Mutations in a minibinder against a Nostocales cyclase

Target cyclase: MQYLEIVAKVSHRSAEEIYPILCDFDSYPNNSQAVHSVTSQVLSDGRTISTWEVDFRGGVMSWTEEDVFDPSNYTISFNQIEGDVEHFSGQWKIQNQEDDCLILFLAEFDMGIPSLSQILDPIAIQALQENITAIIRGLFGEEVEFLPVQINSSQTQVPDQVSAA

Starting binder, 86 residues: GRAERLVRAAERSERHVALFYQILVGEAGKMSKPTRLEAVRKMRVEVRKLRAFVARVRSNPEAGPRLRISFDFDAAERELRRLEAA

This is the structural model for those sequences.
């Protein structure tokens, strides 16, 4: 299991302003070259299912996930149902910080071939980090500041609620 | 049933192998030679395992006709030999 943490600061914006933009998955391909396509559907039981195709080291990574939107806490939790990797789950969280706003992205994933993980998982993590960075910049602009965090070997874990539907 | 489970398992394995193969091919030029050779060796094992599993599923009279595999095993083996020799 590998972990990814990204923290971005968006100046002079509130969580109430940013959260709806982050939730509008349909806009992502128009705002980021990393996202080739995304489609989403609300099921009869209220769950959202989305299918993604993104750039991934010279090709495409694709998966289908369940999404849980919690506007009272400004979170989007996702859990892969099926995809190119064994496991992929995480959470977007937005927090007000004075006149500014933080966007936190925490994820865990497993590429599914343990024999290659030490060599190739670090490359996969970097590719995901580049994609998430590109998404955030595309949605919120070049003034977004990315804050230093530990990636890959971090003790930070995705909360259990992130992996639940 | 069992045939559906075999098909899904093979196609899932193909997705994992294909993604790692894609990463390896795209990043091999940035790796040190020892790291590249270790990755190529391990990837060849995984390609061979998948080929054997796919062959077994194809021989199953219920699962075989349902199997949808697009991974080109021969092209992958040729590319892995090229990366090993580089």
């Amino acid at each position: 299991m590998q972990y990814l943490e990204i923290v971005a600061k968006v100046s002079h914006r509130s969580a109430e302003e940013i959260y709806p933009i982050l939730c509008d998955f349909d806009s992502y391909p128009n705002n980021s070259q990393a996202v080739h396509s995304v489609t989403s559907q609300v099921l009869s039981d209220g769950r959202t299912i989305s299918t993604w195709e993104v750039d991934f080291r010279g090709g495409v990574m694709s998966w289908t996930e369940e999404d849980v939107f919690d506007p009272s806490n400004y979170t989007i939790s996702f859990n892969q149902i099926e995809g190119d990797v064994e496991h992929f789950s995480g959470q977007w969280k937005i927090q007000n910080q004075e006149d500014d706003c933080l966007i936190l992205f925490l994820a865990e994933f497993d590429m599914g071939i343990p024999s290659l993980s030490q060599i190739l998982d670090p490359i996969a993590i970097q590719a995901l980090q580049e994609n998430i960075t590109a998404i955030i910049r595309g949605l919120f602009g070049e003034e977004v500041e990315f804050l230093p965090v530990q990636i890959n070997s971090s003790q930070t874990q995705v909360p259990d609620q992130v992996s639940a539907a | 049933g069992r045939a559906e489970r075999l098909v899904r398992a093979a196609e899932r394995s193909e997705r994992h192998v294909a993604l790692f193969y894609q990463i390896l091919v795209g990043e091999a030029g940035k790796m040190s030679k020892p790291t590249r050779l270790e990755a190529v060796r391990k990837m060849r094992v995984e390609v061979r395992k998948l080929r054997a599993f796919v062959a077994r599923v194809r021989s199953n009279p219920e699962a075989g006709p349902r199997l949808r595999i697009s991974f080109d095993f021969d092209a992958a083996e040729r590319e892995l030999r090229r990366l090993e020799a580089a």

The target site combined a hydrophobic patch (F56, M61, M111, I113, L116, I119, L120, I123) with an acidic stretch (E82, D84, E86) and a loop bearing R57. Binder helix 1 reached all three, while helix 2 lay against target I113, S115, L116 and I119. No experiments stand behind these structures or binding outcomes; all are predictions. Each variant was made from the template, the best design up to that point.

(1) With F to L at position 20 and M to I at position 43, the binder's predicted hold loosened greatly. In helix 1, L20 lost target M111, while I43 in helix 2 still met target L116. Binder R15 also lost its hydrogen bonds to target S62.

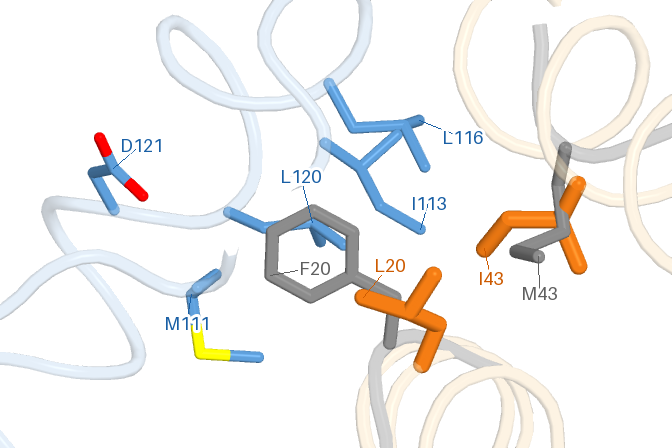
F to L at position 20 and M to I at position 43 (old side chains gray, new orange), with target M111, I113, L116 and L120 in blue. Each close-up shows one of several predicted models, with close polar atoms joined by dashes; some don't hold up in repeat predictions, and the text doesn't count them.

(2) For R to Y at position 15 and F to E at position 20, computed binding was about equivalent, and the template stayed. Y15 gave up salt bridges to target E82 and D84. E20 hydrogen-bonded to the target I113 backbone but approached the like-charged D121. Gains and losses may have cancelled.

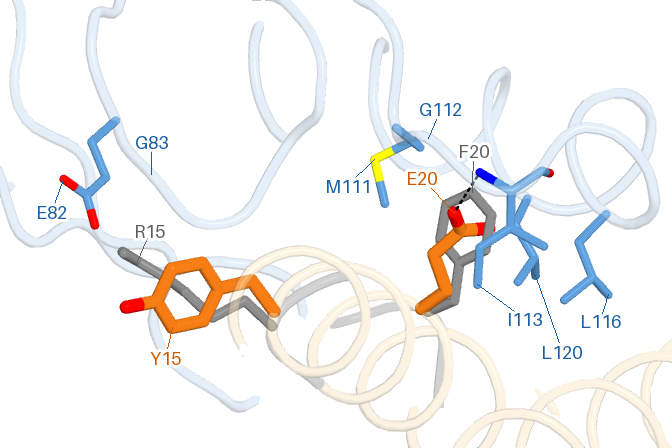
R to Y at position 15 and F to E at position 20, with target E82, M111 and I113.

(3) With L to M at position 19 and Q to R at position 22 in place, the binder underperformed the template in prediction. M19 kept the same partners, but R22 lost the hydrogen bond to the target F56 backbone, and binder R15 lost those to target S62.

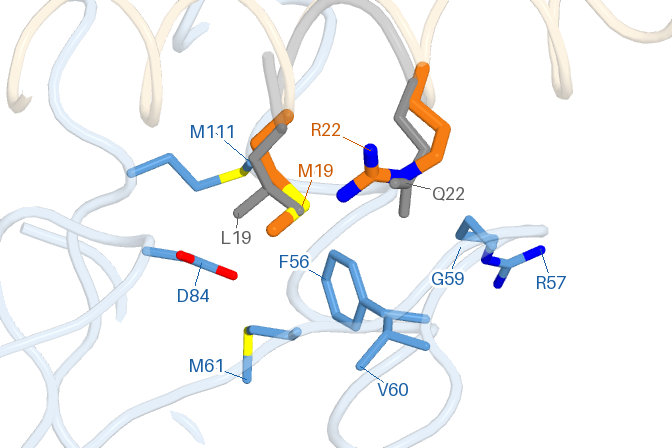
L to M at position 19 and Q to R at position 22, with target F56, G59 and M61.

(4) The verdict on E to Q at position 27, T to I at position 35 and A to S at position 39 was weaker expected binding. Neutral Q27 lost the salt bridge to target R57, a plausible cause, since the helix 2 mutations changed little against target I119.

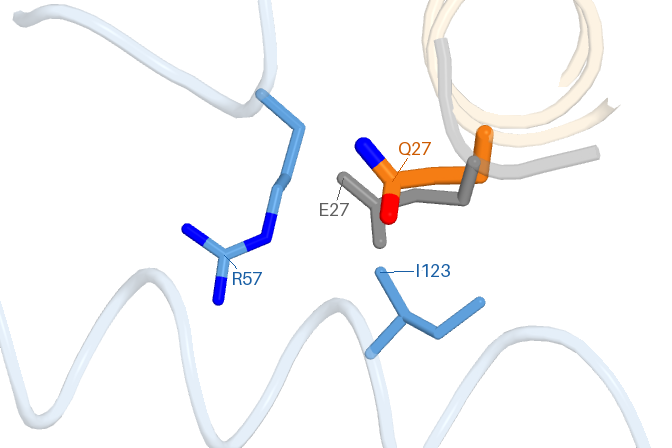
E to Q at position 27, with target R57 and I123.

(5) When it carried I to M at position 23, L to V at position 24 and E to F at position 46, the binder was predicted to fall far behind the template. M23 reached more of the hydrophobic patch, but F46 in helix 2 lost the hydrogen bond to target S115, and binder R15 lost those to target S62.

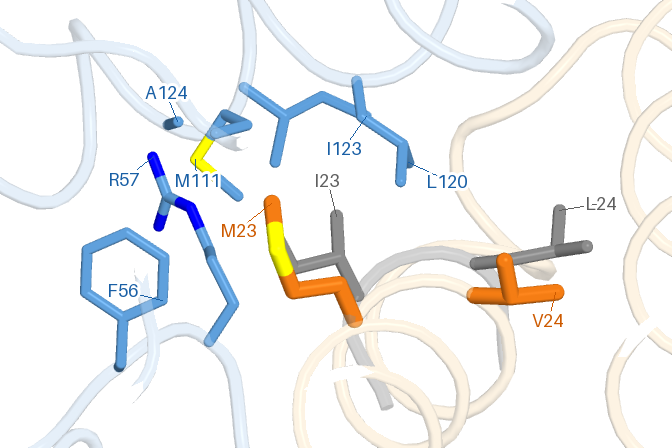
I to M at position 23 and L to V at position 24, with target F56, L120 and I123.

(6) With R to S at position 15 and A to T at position 39, the modelled hold loosened. The short S15 still touched target D84 but formed no salt bridges, which probably outweighed the new contact of T39 with target L120.

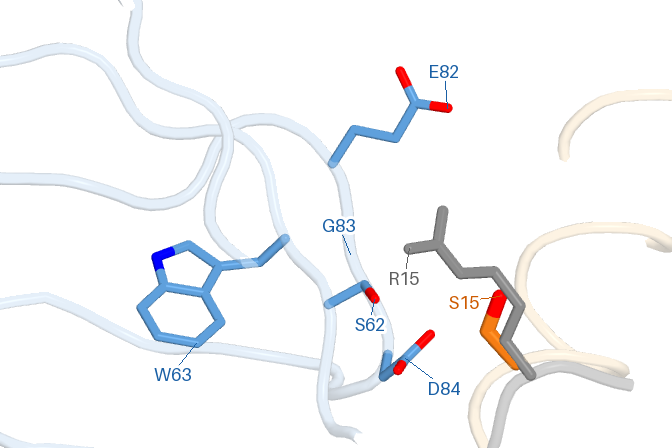
R to S at position 15, with target S62, E82 and D84.

(7) Against the template, R to K at position 15 with K to D at position 42 was computed to be about equivalent, and was not retained. K15 preserved the salt bridge to target E82, perhaps covering part of arginine's role. D42 in helix 2 only grazed target S115 and L116.

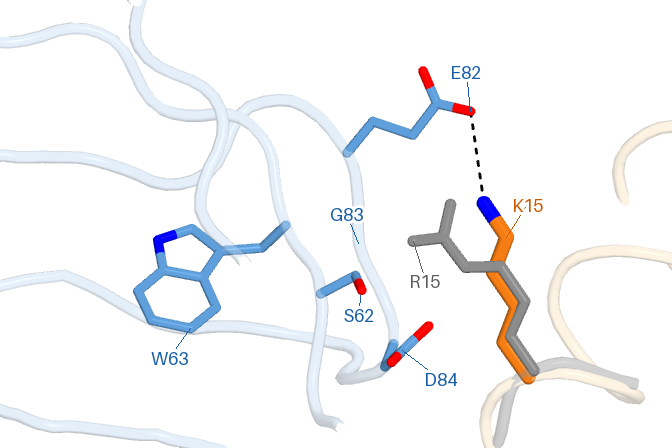
R to K at position 15, with target S62, E82 and D84.

(8) With I to V at position 23, G to S at position 26 and K to L at position 42 in place, the binder outperformed the template in prediction and replaced it. V23 kept target F56 and I123, and S26 newly reached target R57. L42 exchanged a backbone hydrogen bond to target S115 for packing against it. The added packing may have helped.

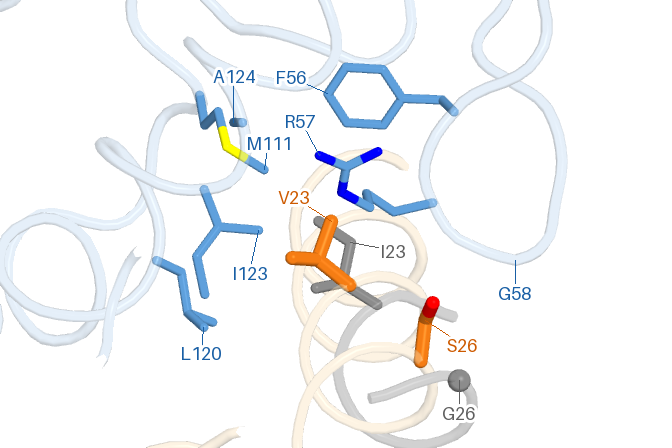
I to V at position 23 and G to S at position 26, with target F56, R57 and I123.

(9) In short, F to I at position 20 with E to K at position 38 gave better expected binding, and both were carried forward. I20 kept the ring's hydrophobic partners, and K38 still lay against target I119. These contacts did not explain the gain, although binder H16 and L24 now met target D84 and L120, respectively.

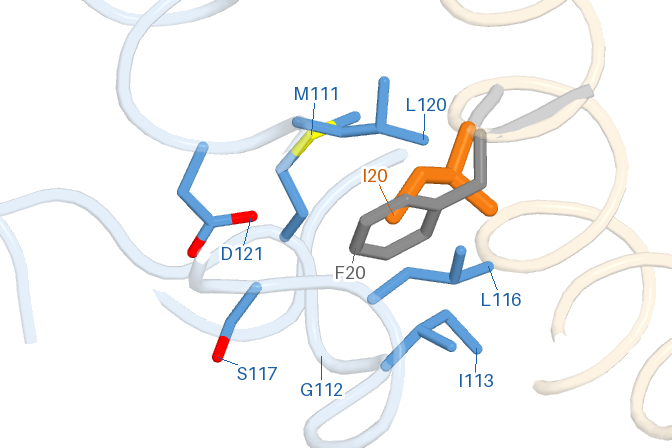
F to I at position 20, with target M111, I113, L116 and L120.

(10) When H to S at position 16 and E to F at position 46 were included, predicted binding fell far below the template's. H16 had hydrogen-bonded to the backbone of target V85 and E86, and E46 to target S115. The variant could not be placed reliably, so its contacts were unknown.

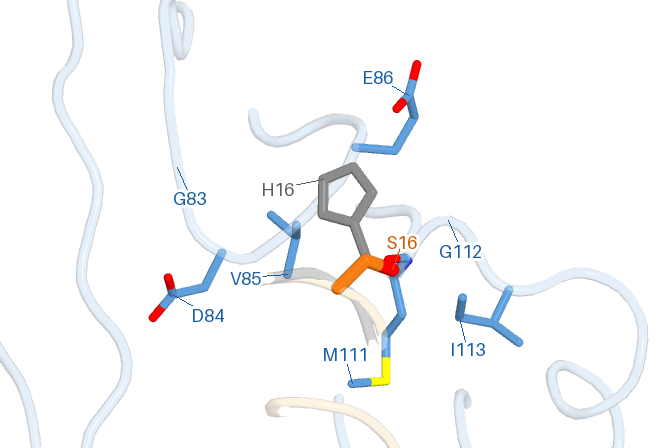
H to S at position 16, laid onto the template's pose, with target V85, E86 and I113.

(11) With I to L at position 20 and E to N at position 27, the predicted hold weakened. L20 kept the same partners, while N27 traded the salt bridge to target R57 for a backbone hydrogen bond, again suggesting that the charge mattered.

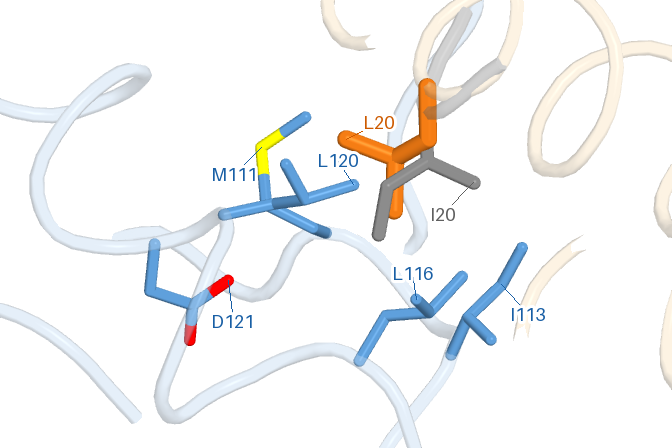
I to L at position 20, with target M111, I113, L116 and L120.

(12) For E to K at position 27 and M to F at position 31, computed binding was far worse than the template's. F31, in a binder loop, settled against target I119, L120 and I123, but K27 put a positive charge beside target R57, probably turning attraction into repulsion.

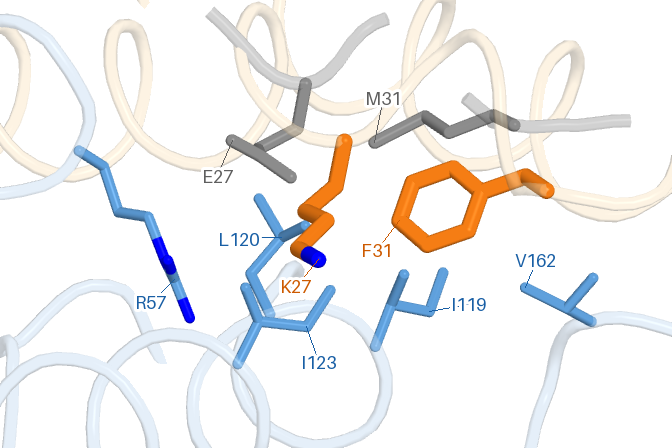
E to K at position 27 and M to F at position 31, with target R57, I119 and I123.

(13) With R to A at position 15 and L to I at position 24 in place, the binder greatly underperformed the template in prediction. I24 gained target L116, but A15 lost the salt bridges to the acidic stretch. Binder I20 and V23 also parted from target L116 and I123, respectively.

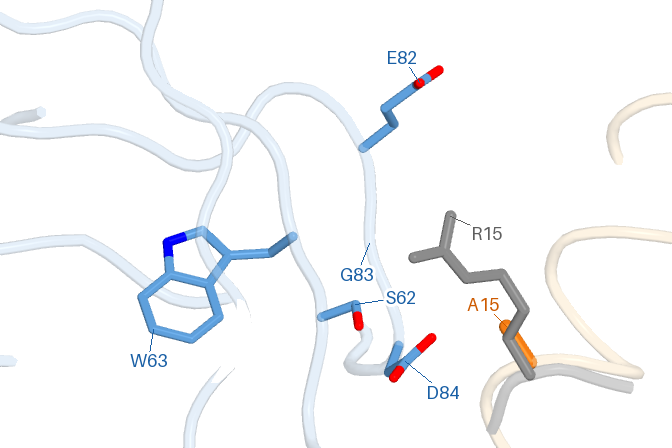
R to A at position 15, with target S62, E82 and D84.

(14) The verdict on R to L at position 15 and L to W at position 19 was much weaker expected binding. L15 formed no salt bridges. W19 added target V85 and F109, but its bulk may have shifted the helix, since binder I20 lost target L116 and L120.

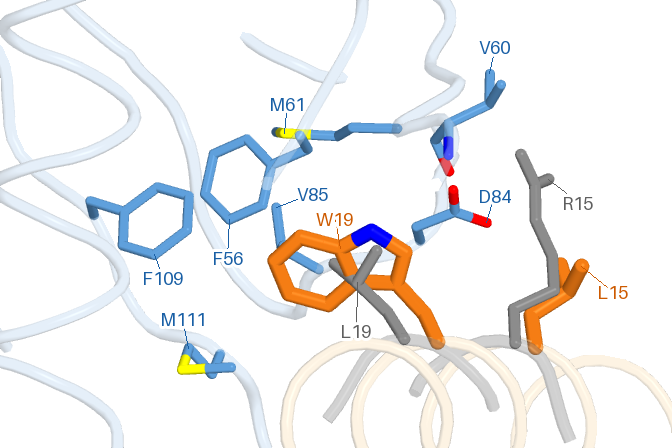
R to L at position 15 and L to W at position 19, with target F56, D84 and F109.

(15) When it carried L to F at position 24 and E to Y at position 46, the binder was predicted to trail the template by a wide margin. L24 had rested on target L120, and E46 had hydrogen-bonded to target S115. No dependable pose emerged to show what the rings did.

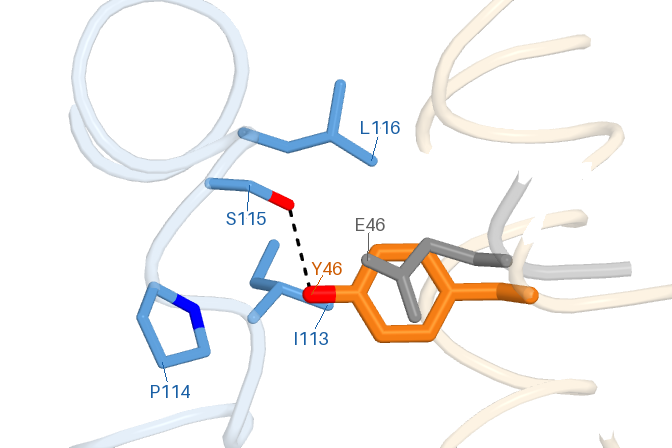
E to Y at position 46, with target I113, S115 and L116.

(16) With R to Y at position 12 and L to F at position 24, the modelled hold loosened. Y12 in helix 1 lost the salt bridge to target E86, a likely cost, and the larger F24 reached nothing beyond target L120.

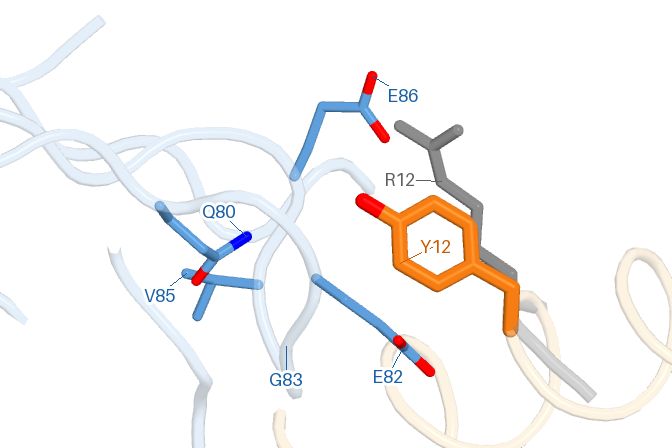
R to Y at position 12, with target Q80, E82 and E86.

(17) Against the template, H to I at position 16 with I to N at position 20 was computed to bind better, and both were kept. I16 gave up histidine's hydrogen bonds but added packing against target G112. N20 hydrogen-bonded to the target M111 backbone, suggesting that this loop could satisfy a small polar side chain. Binder R12 and S26 gained hydrogen bonds to the target backbone, while E46 lost its bond to target S115.

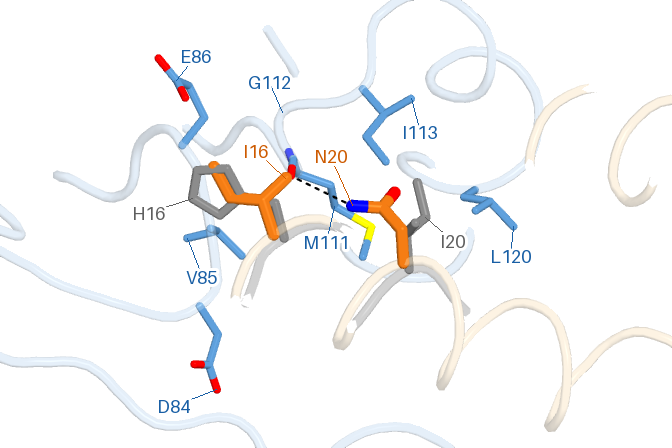
H to I at position 16 and I to N at position 20, with target V85, M111, G112 and I113.

Variant 17 was the best overall, with a confidently modelled interface and far better predicted binding than the start. It carried I16, N20, V23, S26, K38 and L42.

Final binder: GRAERLVRAAERSERIVALNYQVLVSEAGKMSKPTRLKAVRLMRVEVRKLRAFVARVRSNPEAGPRLRISFDFDAAERELRRLEAA

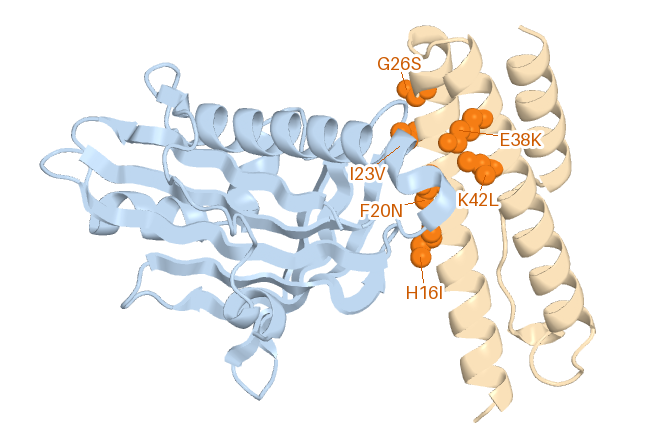
The final complex, with the target pale blue, the binder pale orange and side chains that differ from the start as orange spheres.

Because mutations always came together, preferences at single positions remained inferences. The predictions favored complementary charges along binder helix 1: R12 facing target E86, R15 facing target E82 and D84, and E27 facing target R57. Lysine and tyrosine were tolerated at position 15 alongside other mutations, so charge there was not indispensable. Between these anchors, the predictions favored moderately sized aliphatic residues at positions 16, 19, 23 and 24, and polar side chains able to bond to the target backbone at 20, 22 and 26, although isoleucine also served at 20. In helix 2, they favored K38 and A39 against target I119, and L42 and M43 against target L116. They disfavored variants that removed the acid at 27, placed serine, alanine or leucine at 15 or leucine at 20, or introduced aromatic rings at 12, 19, 24 or 46.